The site on this DNA-packaging protein asks an antibody to solve two opposite electrostatic problems at once. One part is a helical surface crowded with acidic side chains, with tyrosines and small greasy residues set among them. Beside it lies a loop edge rich in arginine. A binder therefore has to bring positive charge to one side, negative charge to the other, and nonpolar surface to the ground between. Everything said here about structures and effects comes from a structural model; it is likely, but unverified.

The target's sequence: MTLEELKIRLKIPLEDTTQDEYLQVALDDAIDYVKEYCRQTFEEGLPPAVKQAVAKLIKAYQENSNIASMSMDGLSKSFFEGGTMNEVHRLLKPYRRVRFI

The starting antibody Fv, heavy then light variable domain: VH: EVQLQESGPSLVKPSQTLSLTCSVTGDIITLSSISWIRKFPGNKLEYMGYIYYFGLIFYHPSLKSRISITRDTSKNQHYLQLSSVTTEDTATYYCANLRRGYWGEGTLVTVSA VL: DIVLTQSPATLSVTPGDSVSLSCRASQSVSTDLHWYQQKSHESPRLLIKYASTLMSGIPSRFSGSGSGTDFTLSINSVETEDFGMYFCQQSFDLLKTFGGGTKLEIK

This is the structural model for those sequences.
Amino acid sequence: MTLEELKIRLKIPLEDTTQDEYLQVALDDAIDYVKEYCRQTFEEGLPPAVKQAVAKLIKAYQENSNIASMSMDGLSKSFFEGGTMNEVHRLLKPYRRVRFI
Amino acid sequence: EVQLQESGPSLVKPSQTLSLTCSVTGDIITLSSISWIRKFPGNKLEYMGYIYYFGLIFYHPSLKSRISITRDTSKNQHYLQLSSVTTEDTATYYCANLRRGYWGEGTLVTVSA
Amino acid sequence: DIVLTQSPATLSVTPGDSVSLSCRASQSVSTDLHWYQQKSHESPRLLIKYASTLMSGIPSRFSGSGSGTDFTLSINSVETEDFGMYFCQQSFDLLKTFGGGTKLEIK
């Protein structure tokens, strides 16, 4: 999943580069999270539903961080107290590999 | 150059809260995601938790009732708190970016009466 | 928890010997297994990423192999600076875990 694809899904104009560095870090971390949660590497690329989960995770964070006067720490905590993680995990569940003990 | 440095008290009494700071210098974008790891006497390493750039936090299940990981991005600092400590929490504590392989120098915290 | 079992616990060798260190996972971790060196009073140093990718600045005498549950770190012709602790670590799961370590010491 590319930064360009992320910006399209978030409805951010491609010519608006003001947040590109932070969006790229968020994208890298979100990809790591979905791989670790799903217990697979997605060597052939992320499925559309997994890309949607990545975008939802980042969109919720981005919407809170667009409040210019708020600290990042305060935004981070309030972001994850709602149902956002339930929605993300619902999209990821079909791709989660089962462990055999 | 990228550096991580742990700081805080080296001696903590049982039942108190252990509080540590990880200061990040250099390229903060590559190190916004920080893990806390501790090494017990006898060289056993334990992954304590991880904070993602977007603020999601993962805690070791056995520590979840006692641990808090936070950050202040304006100061490039990350914080670890471990409440209700016992002598079993005596360890060298590290902050790290495991994805990049960067580790702090570590700080020994002794829990003793 | 994914348990990583390292063997042997201690390996005593003479400089110039070639050695292999084992890491066995309690379940498959694909290739998400990494190797660290830690010398006395130093921080861990990442040697091998994703089972077999040698990190920049690490001597070519270090190599890694394996996938799934069985992994090997090899040192061809051990040098005096190689003595210390070696740990494997998996990143396949949200809960990262480390092996118990192998101490490489001079005979």

Residues are numbered sequentially along each chain, with H: for the heavy chain and L: for the light; residues without a prefix belong to the target. The acidic helices contribute E21, D28, D29, D32 and E36, interspersed with Y22, V25, A26, Y33, Y37, L57 and Y61. The basic edge is formed by R39, R97 and R99, with Q40, T41 and E43 close by. The starting design was the first reference.

The first mutant carried two changes, H:S32L in CDR-H1 and H:F54M in CDR-H2. The predicted effect was negative, so the reference stayed. H:S32 had only grazed the target's V25, and leucine did no more. H:F54 had lain against D29, A30, Y33, L57, Y61 and F80, whereas methionine kept only A30 and Y61. The pose also moved, costing H:Y52 its H-bond to E36 and L:D93 its salt bridge with R99. Losing a broad aromatic face from a greasy pocket probably hurt, though the two changes were not separated.

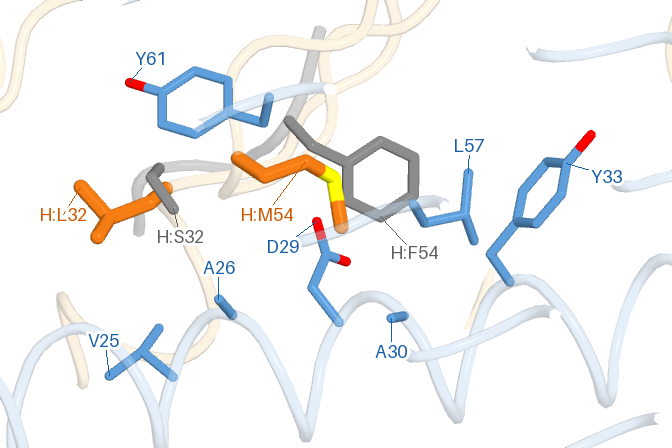
H:F54M and H:S32L, with the old side chains in gray, the new ones in orange and target residues V25, A26, D29, A30, Y33, L57 and Y61 in blue. Only one of the repeated predictions is pictured each time, with dashes for its possible hydrogen bonds; some don't hold up in repeat predictions, and the text doesn't count them.

The second mutant combined H:S32D in CDR-H1 with H:L56F in CDR-H2. Computed binding went down, and the reference was kept. H:D32 made no steady contact, while H:F56 held on to Y33 but gave up F80 and M85. In the shifted pose, H:D27 came near E21, a clash of like charges, and the light chain lost salt bridges from L:D93 to R99 and from L:K96 to E36. An extra negative charge facing an acidic surface is a plausible reason, but the phenylalanine came with it.

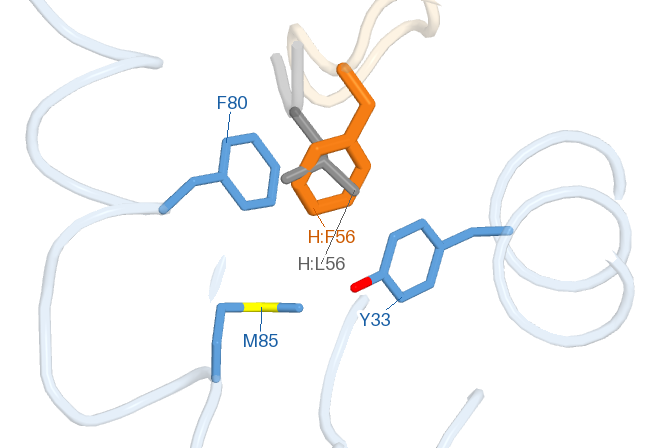
H:L56F beside target residues Y33, F80 and M85.

Next came H:S33I in CDR-H1 together with L:L94V in CDR-L3. This mutant, too, was predicted to bind less well than the reference, which stood. In the reference, H:S33 formed an H-bond to D29 and L:L94 sat against E36. The model gave no reliable placement for the mutant, so its new contacts cannot be read. Isoleucine cannot make the serine's side-chain H-bond, which may have contributed.

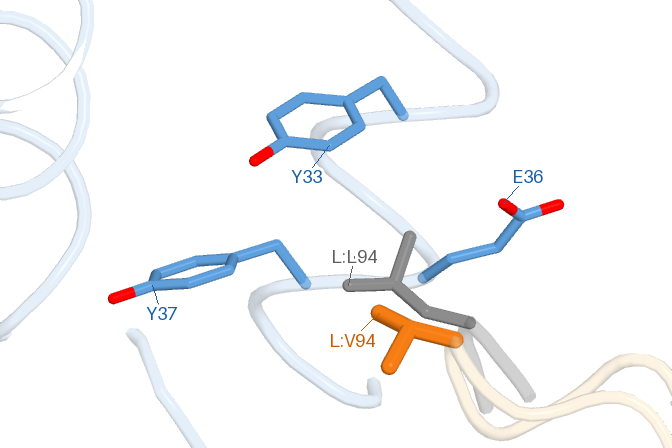
L:L94V laid onto the earlier design's pose, near target residues Y33, E36 and Y37.

A single change followed in CDR-L1, L:Q27D. The predicted effect was positive, and this mutant became the new reference. L:Q27 had only brushed R99 and F100; L:D27 lay against R99 and formed a salt bridge with it. As the pose adjusted, L:D93 gained a salt bridge with R39 and L:L94 reached Y37, while H:S33 lost its H-bond to D29 and H:L56 its contact with F80. Swapping a neutral side chain for an acid beside an arginine is the likely source of the gain.

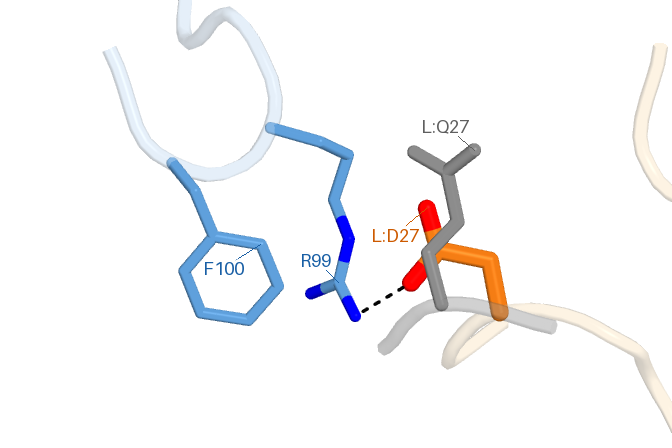
L:Q27D beside target residues R99 and F100.

On that new reference, two CDR-L3 residues changed together: L:S91Y and L:D93E. Computed binding fell, and the mutant was set aside. L:S91 had scarcely met E36, and the tyrosine found no steady contact. L:D93 had been bridging R39; glutamate, with the same charge on a longer side chain, touched nothing steadily. The pose moved, L:F92 exchanged R39 for T41, and H:Y52 lost its H-bond to E36. The right charge was evidently not enough once it no longer met its partner, although the bulky tyrosine may share the blame.

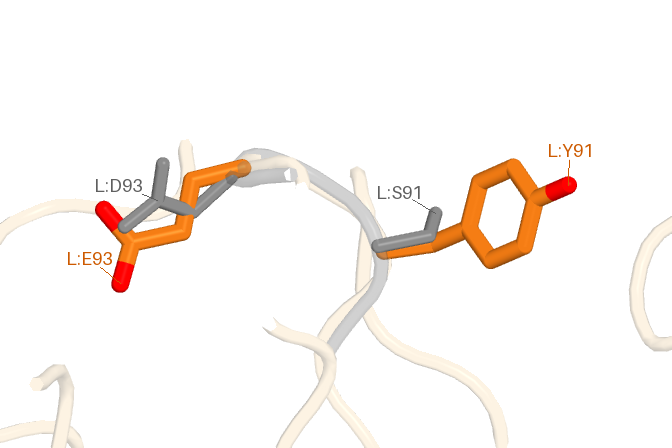
L:D93E and L:S91Y, with the old binder laid onto the new pose and no target residue close enough to be drawn.

The next mutant had one change in CDR-H3, H:R99Q. The predicted effect was strongly negative, and the reference was retained. H:R99 had rested on D28 and formed salt bridges with D29 and D32. Glutamine still lay against D32, but both bridges were gone, and L:L94 lost its contacts with Y33 and Y37. Because this change stood alone, the drop can be assigned to it, most simply through the loss of a positive charge among three aspartates.

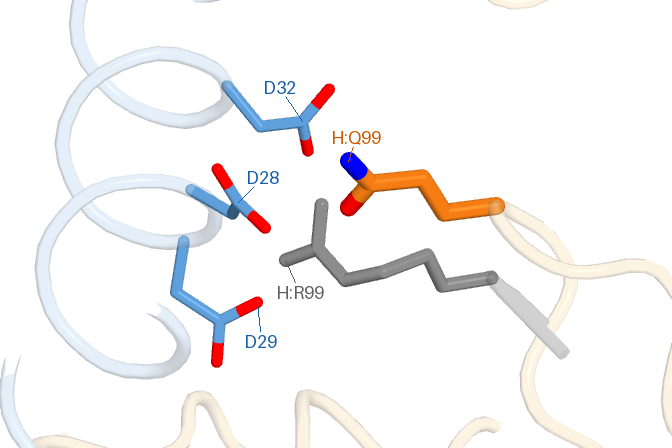
H:R99Q beside target residues D28, D29 and D32.

Two light-chain changes came next, L:S30D in CDR-L1 and L:L94F in CDR-L3. Computed binding went up, and the pair was carried forward as the reference. L:S30 had barely reached T41, while L:D30 packed against it and made an H-bond to it. L:F94 covered the same Y33, E36 and Y37 as leucine had. The improvement came despite a shift in pose that cost L:D27 its packing on R99 and L:D93 its bridge to R39. An aromatic ring between two tyrosines and a new polar contact at T41 both look favorable, but this mutant cannot divide the credit.

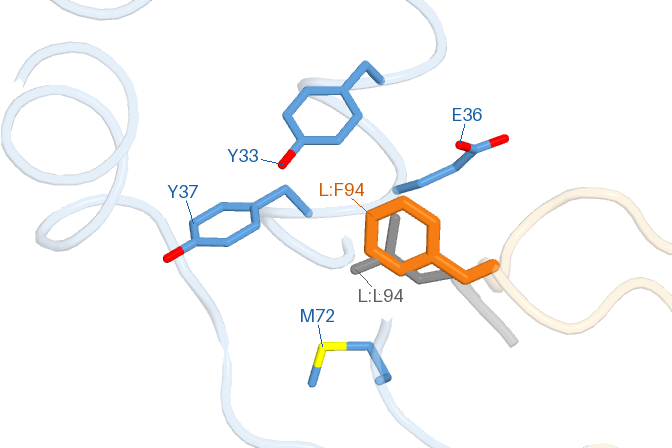
L:L94F beside target residues Y33, E36, Y37 and M72.

The same CDR-L3 position was then changed alone, L:F94G. The predicted effect was strongly negative, leaving the reference in place. Phenylalanine's packing on Y33, E36 and Y37 disappeared, and what remained was an H-bond from the glycine's backbone to E36. The pose shifted as well, and H:Y52 lost its own H-bond to E36. With no side chain to fill the space by the tyrosines, glycine probably left a gap that one backbone bond could not offset.

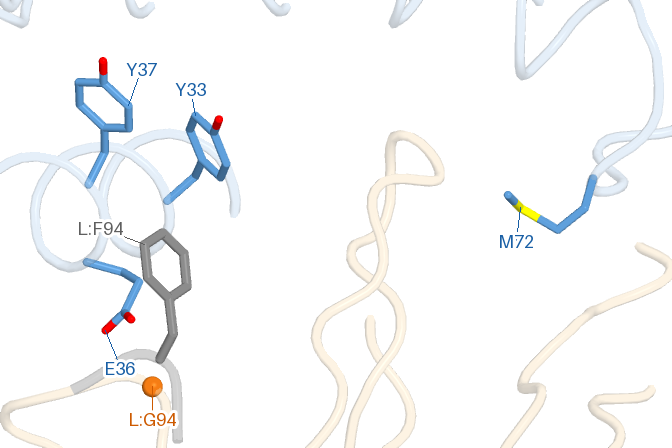
L:F94G beside target residues Y33, E36, Y37 and M72.

Two CDR-H2 changes followed, H:Y53V and H:L56S. Computed binding was essentially unchanged, so the reference was not replaced. H:V53 kept V25, A26 and D29, along with the backbone H-bond to D29, but lost Y61. H:S56 gave up Y33, I67 and M70 and merely grazed M85. In the moved pose, contact with Y22 passed from H:I28 to H:I29. The contacts do not fully explain why so much lost packing cost so little; valine's remaining nonpolar surface may have helped.

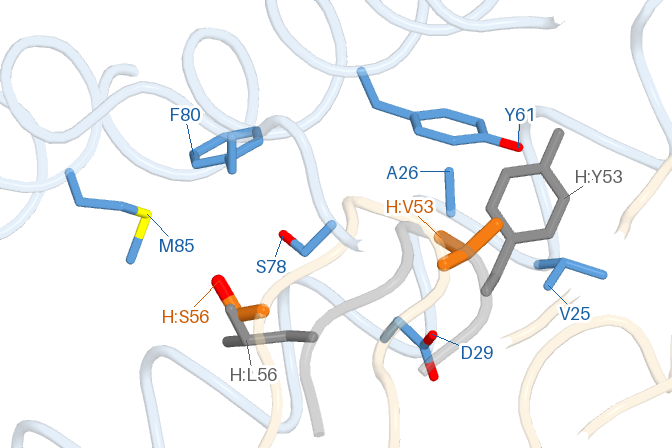
H:Y53V and H:L56S beside target residues V25, A26, D29, Y61, S78, F80 and M85.

The following mutant paired H:L31F in CDR-H1 with H:L56F in CDR-H2. The prediction showed no real difference, and the reference remained. H:L31 had packed on Y22, whereas phenylalanine had no steady partner there. H:F56 kept Y33 but not I67 or M70. H:I29 and H:Y53 took up contact with Y22, and L:D30 lost its H-bond to T41. These gains and losses may roughly have cancelled. The result also suggests that H:L56F need not be damaging in itself, though the earlier mutant carrying it was built on a different reference.

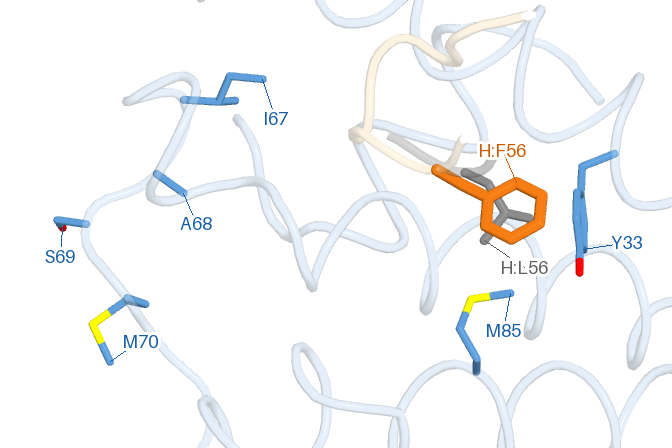
H:L56F beside target residues Y33, I67, A68, S69, M70 and M85.

Next, L:T31N in CDR-L1 was joined with L:F92L in CDR-L3. The predicted effect was positive, and the mutant became the reference. L:T31 had no steady contact, and L:N31 only skimmed T41 and E43. L:L92 kept phenylalanine's packing on R39 and Q40 but let go of T41. Elsewhere, L:D27 formed a salt bridge with R99. That restored pairing of opposite charges may account for the gain; which of the two changes brought it about is unresolved.

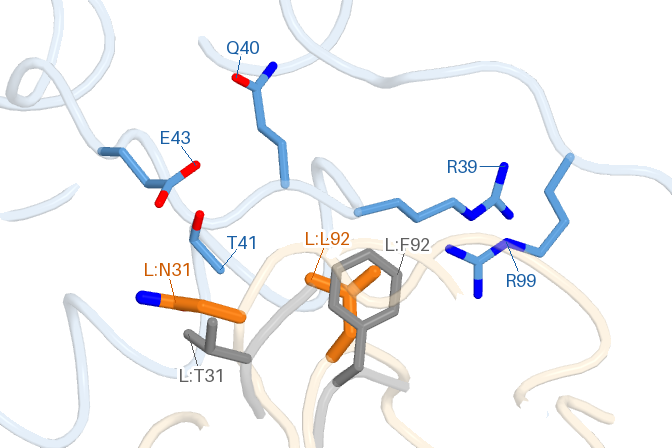
L:F92L and L:T31N beside target residues R39, Q40, T41, E43 and R99.

Against this reference, H:F58Y in CDR-H2 was combined with L:F94L in CDR-L3. Computed binding declined, and the reference held. Neither version of H:58 made steady contact. L:L94 touched the same Y33, E36 and Y37 as phenylalanine, and L:D93 even gained packing and a salt bridge with R39. The loss of an aromatic ring beside the tyrosines is a reasonable explanation, since the list of contacts offers no other.

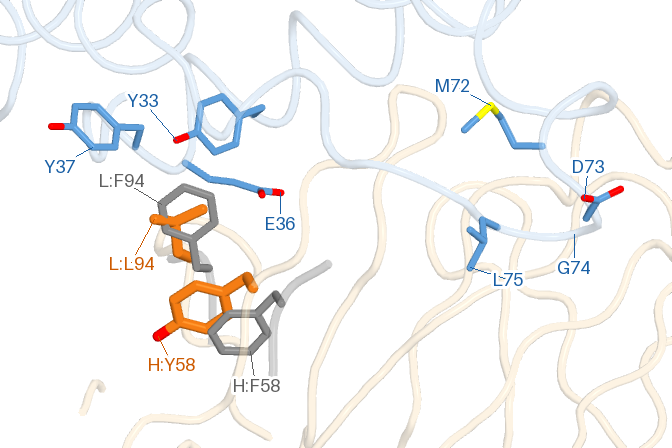
L:F94L and H:F58Y beside target residues Y33, E36, Y37, M72, D73, G74 and L75.

H:F58Y appeared again, now with L:L92W in CDR-L3. The predicted effect was negative, and nothing was carried forward. H:Y58 again met nothing. L:W92 still covered R39 and Q40, but L:D30 lost its H-bond to the backbone of T41 and its salt bridge with R97. Tryptophan's bulk may have disturbed this neighboring acid, leaving a basic residue without its partner.

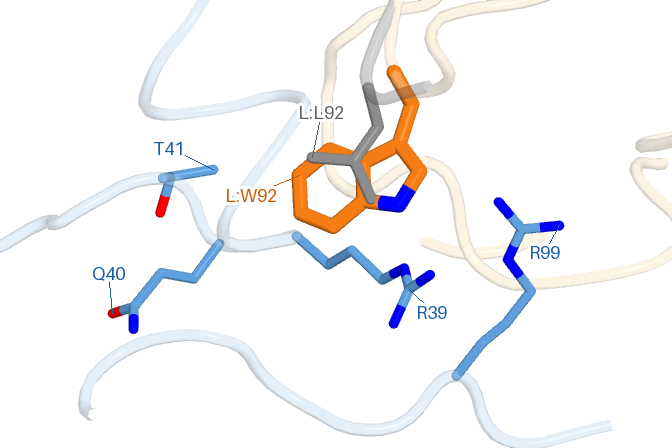
L:L92W beside target residues R39, Q40, T41 and R99.

The next mutant had a single change, L:F94P. Computed binding went down, and the reference stayed. Proline kept contact with E36 but lost both Y33 and Y37. Its smaller, non-aromatic side chain probably could not replace the ring.

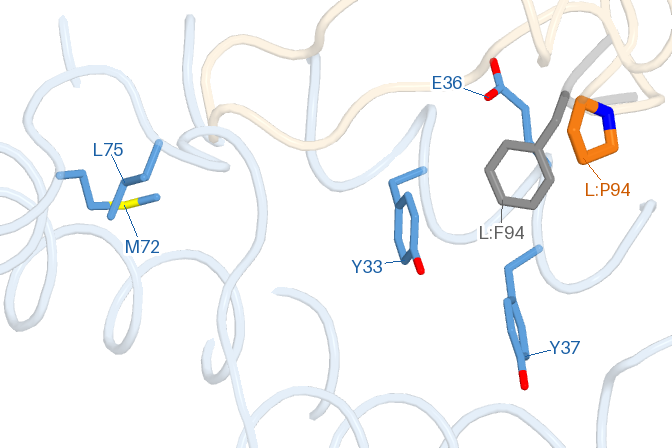
L:F94P beside target residues Y33, E36, Y37, M72 and L75.

Then H:Y52P in CDR-H2 came with L:D27L in CDR-L1. The model saw no meaningful change, and the reference was kept. H:P52 lost the packing on Y33 and the H-bond to E36, and only skimmed D29. L:L27 gave up the salt bridge with R99 but packed on R99 and I101. The pose shifted: H:F54 gained A26 and a backbone H-bond to D29, while H:Y53 lost A26, D29 and Y61. New nonpolar packing may have paid for the lost polar contacts, though the balance is not obvious.

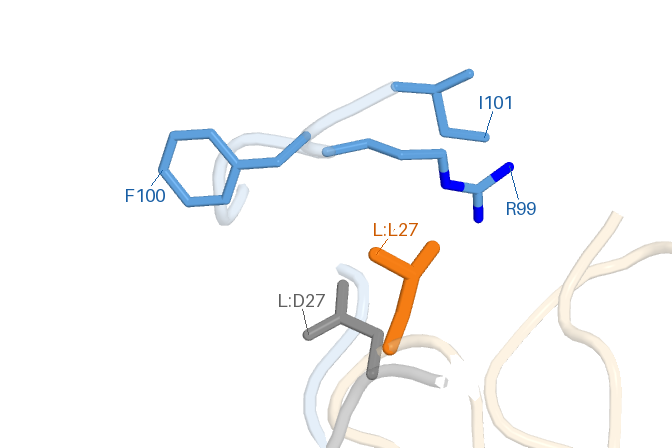
L:D27L beside target residues R99, F100 and I101.

The last mutant joined H:Y53G in CDR-H2 with L:F94L in CDR-L3. The predicted effect was negative, so the reference survived unchanged. H:Y53 had packed on Y22, V25, A26, D29 and Y61; glycine kept only backbone H-bonds, to D29 and Y61. L:L94 again reached the same residues as phenylalanine, and L:D93 again gained R39. Stripping a large side chain from a nonpolar patch likely hurt, but the leucine had also accompanied a drop before, so the blame is shared.

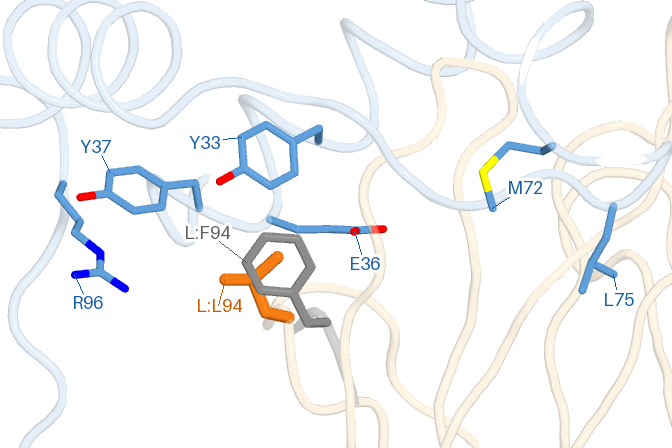
L:F94L beside target residues Y33, E36, Y37, M72, L75 and R96.

The best design overall was therefore the mutant that introduced L:T31N and L:F92L, on top of L:Q27D, L:S30D and L:L94F. Its predicted improvement over the starting antibody was large, and all five changes lie in the light chain.

The final design: VH: EVQLQESGPSLVKPSQTLSLTCSVTGDIITLSSISWIRKFPGNKLEYMGYIYYFGLIFYHPSLKSRISITRDTSKNQHYLQLSSVTTEDTATYYCANLRRGYWGEGTLVTVSA VL: DIVLTQSPATLSVTPGDSVSLSCRASDSVDNDLHWYQQKSHESPRLLIKYASTLMSGIPSRFSGSGSGTDFTLSINSVETEDFGMYFCQQSLDFLKTFGGGTKLEIK

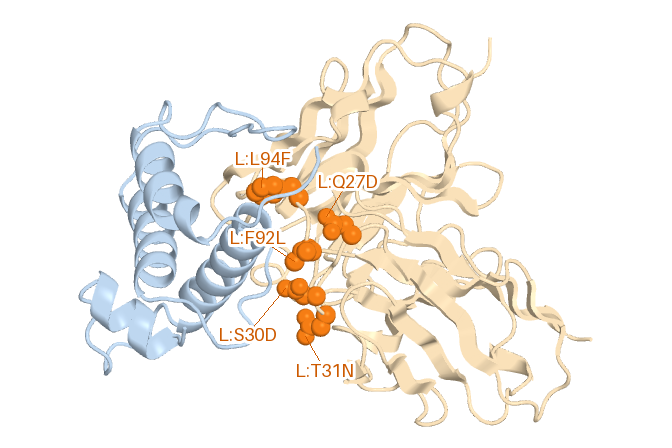
The whole final complex, with the target in pale blue, the binder in pale orange and the side chains that differ from the start as orange spheres.

Taken together, the predictions favor a binder that matches charge on both sides of this site. Against the acidic helix, H:99 calls for a positive side chain: arginine bridges D29 and D32, and neutral glutamine was strongly disfavored. L:94 wants an aromatic ring against Y33 and Y37. Glycine and proline were each worse on their own, and leucine was worse in both pairings. In CDR-H2, a large nonpolar side chain at H:54 and some side chain at H:53 appear useful, though those tests were paired; valine at H:53 was tolerated where glycine was not. H:56 seems more forgiving.

Toward the arginines, acids suit L:27, L:30 and L:93. The case is clearest for L:27, where aspartate alone improved on glutamine, although leucine was tolerated alongside another change. At L:30 the benefit of aspartate is tied to L:L94F, and at L:93 the longer glutamate fared worse only in company. L:92 seems to prefer compact leucine to tryptophan, again from paired changes. What the predictions advise against is removing the positive charge at H:99, trimming the ring at L:94 and, more tentatively, placing new acids opposite the acidic helix.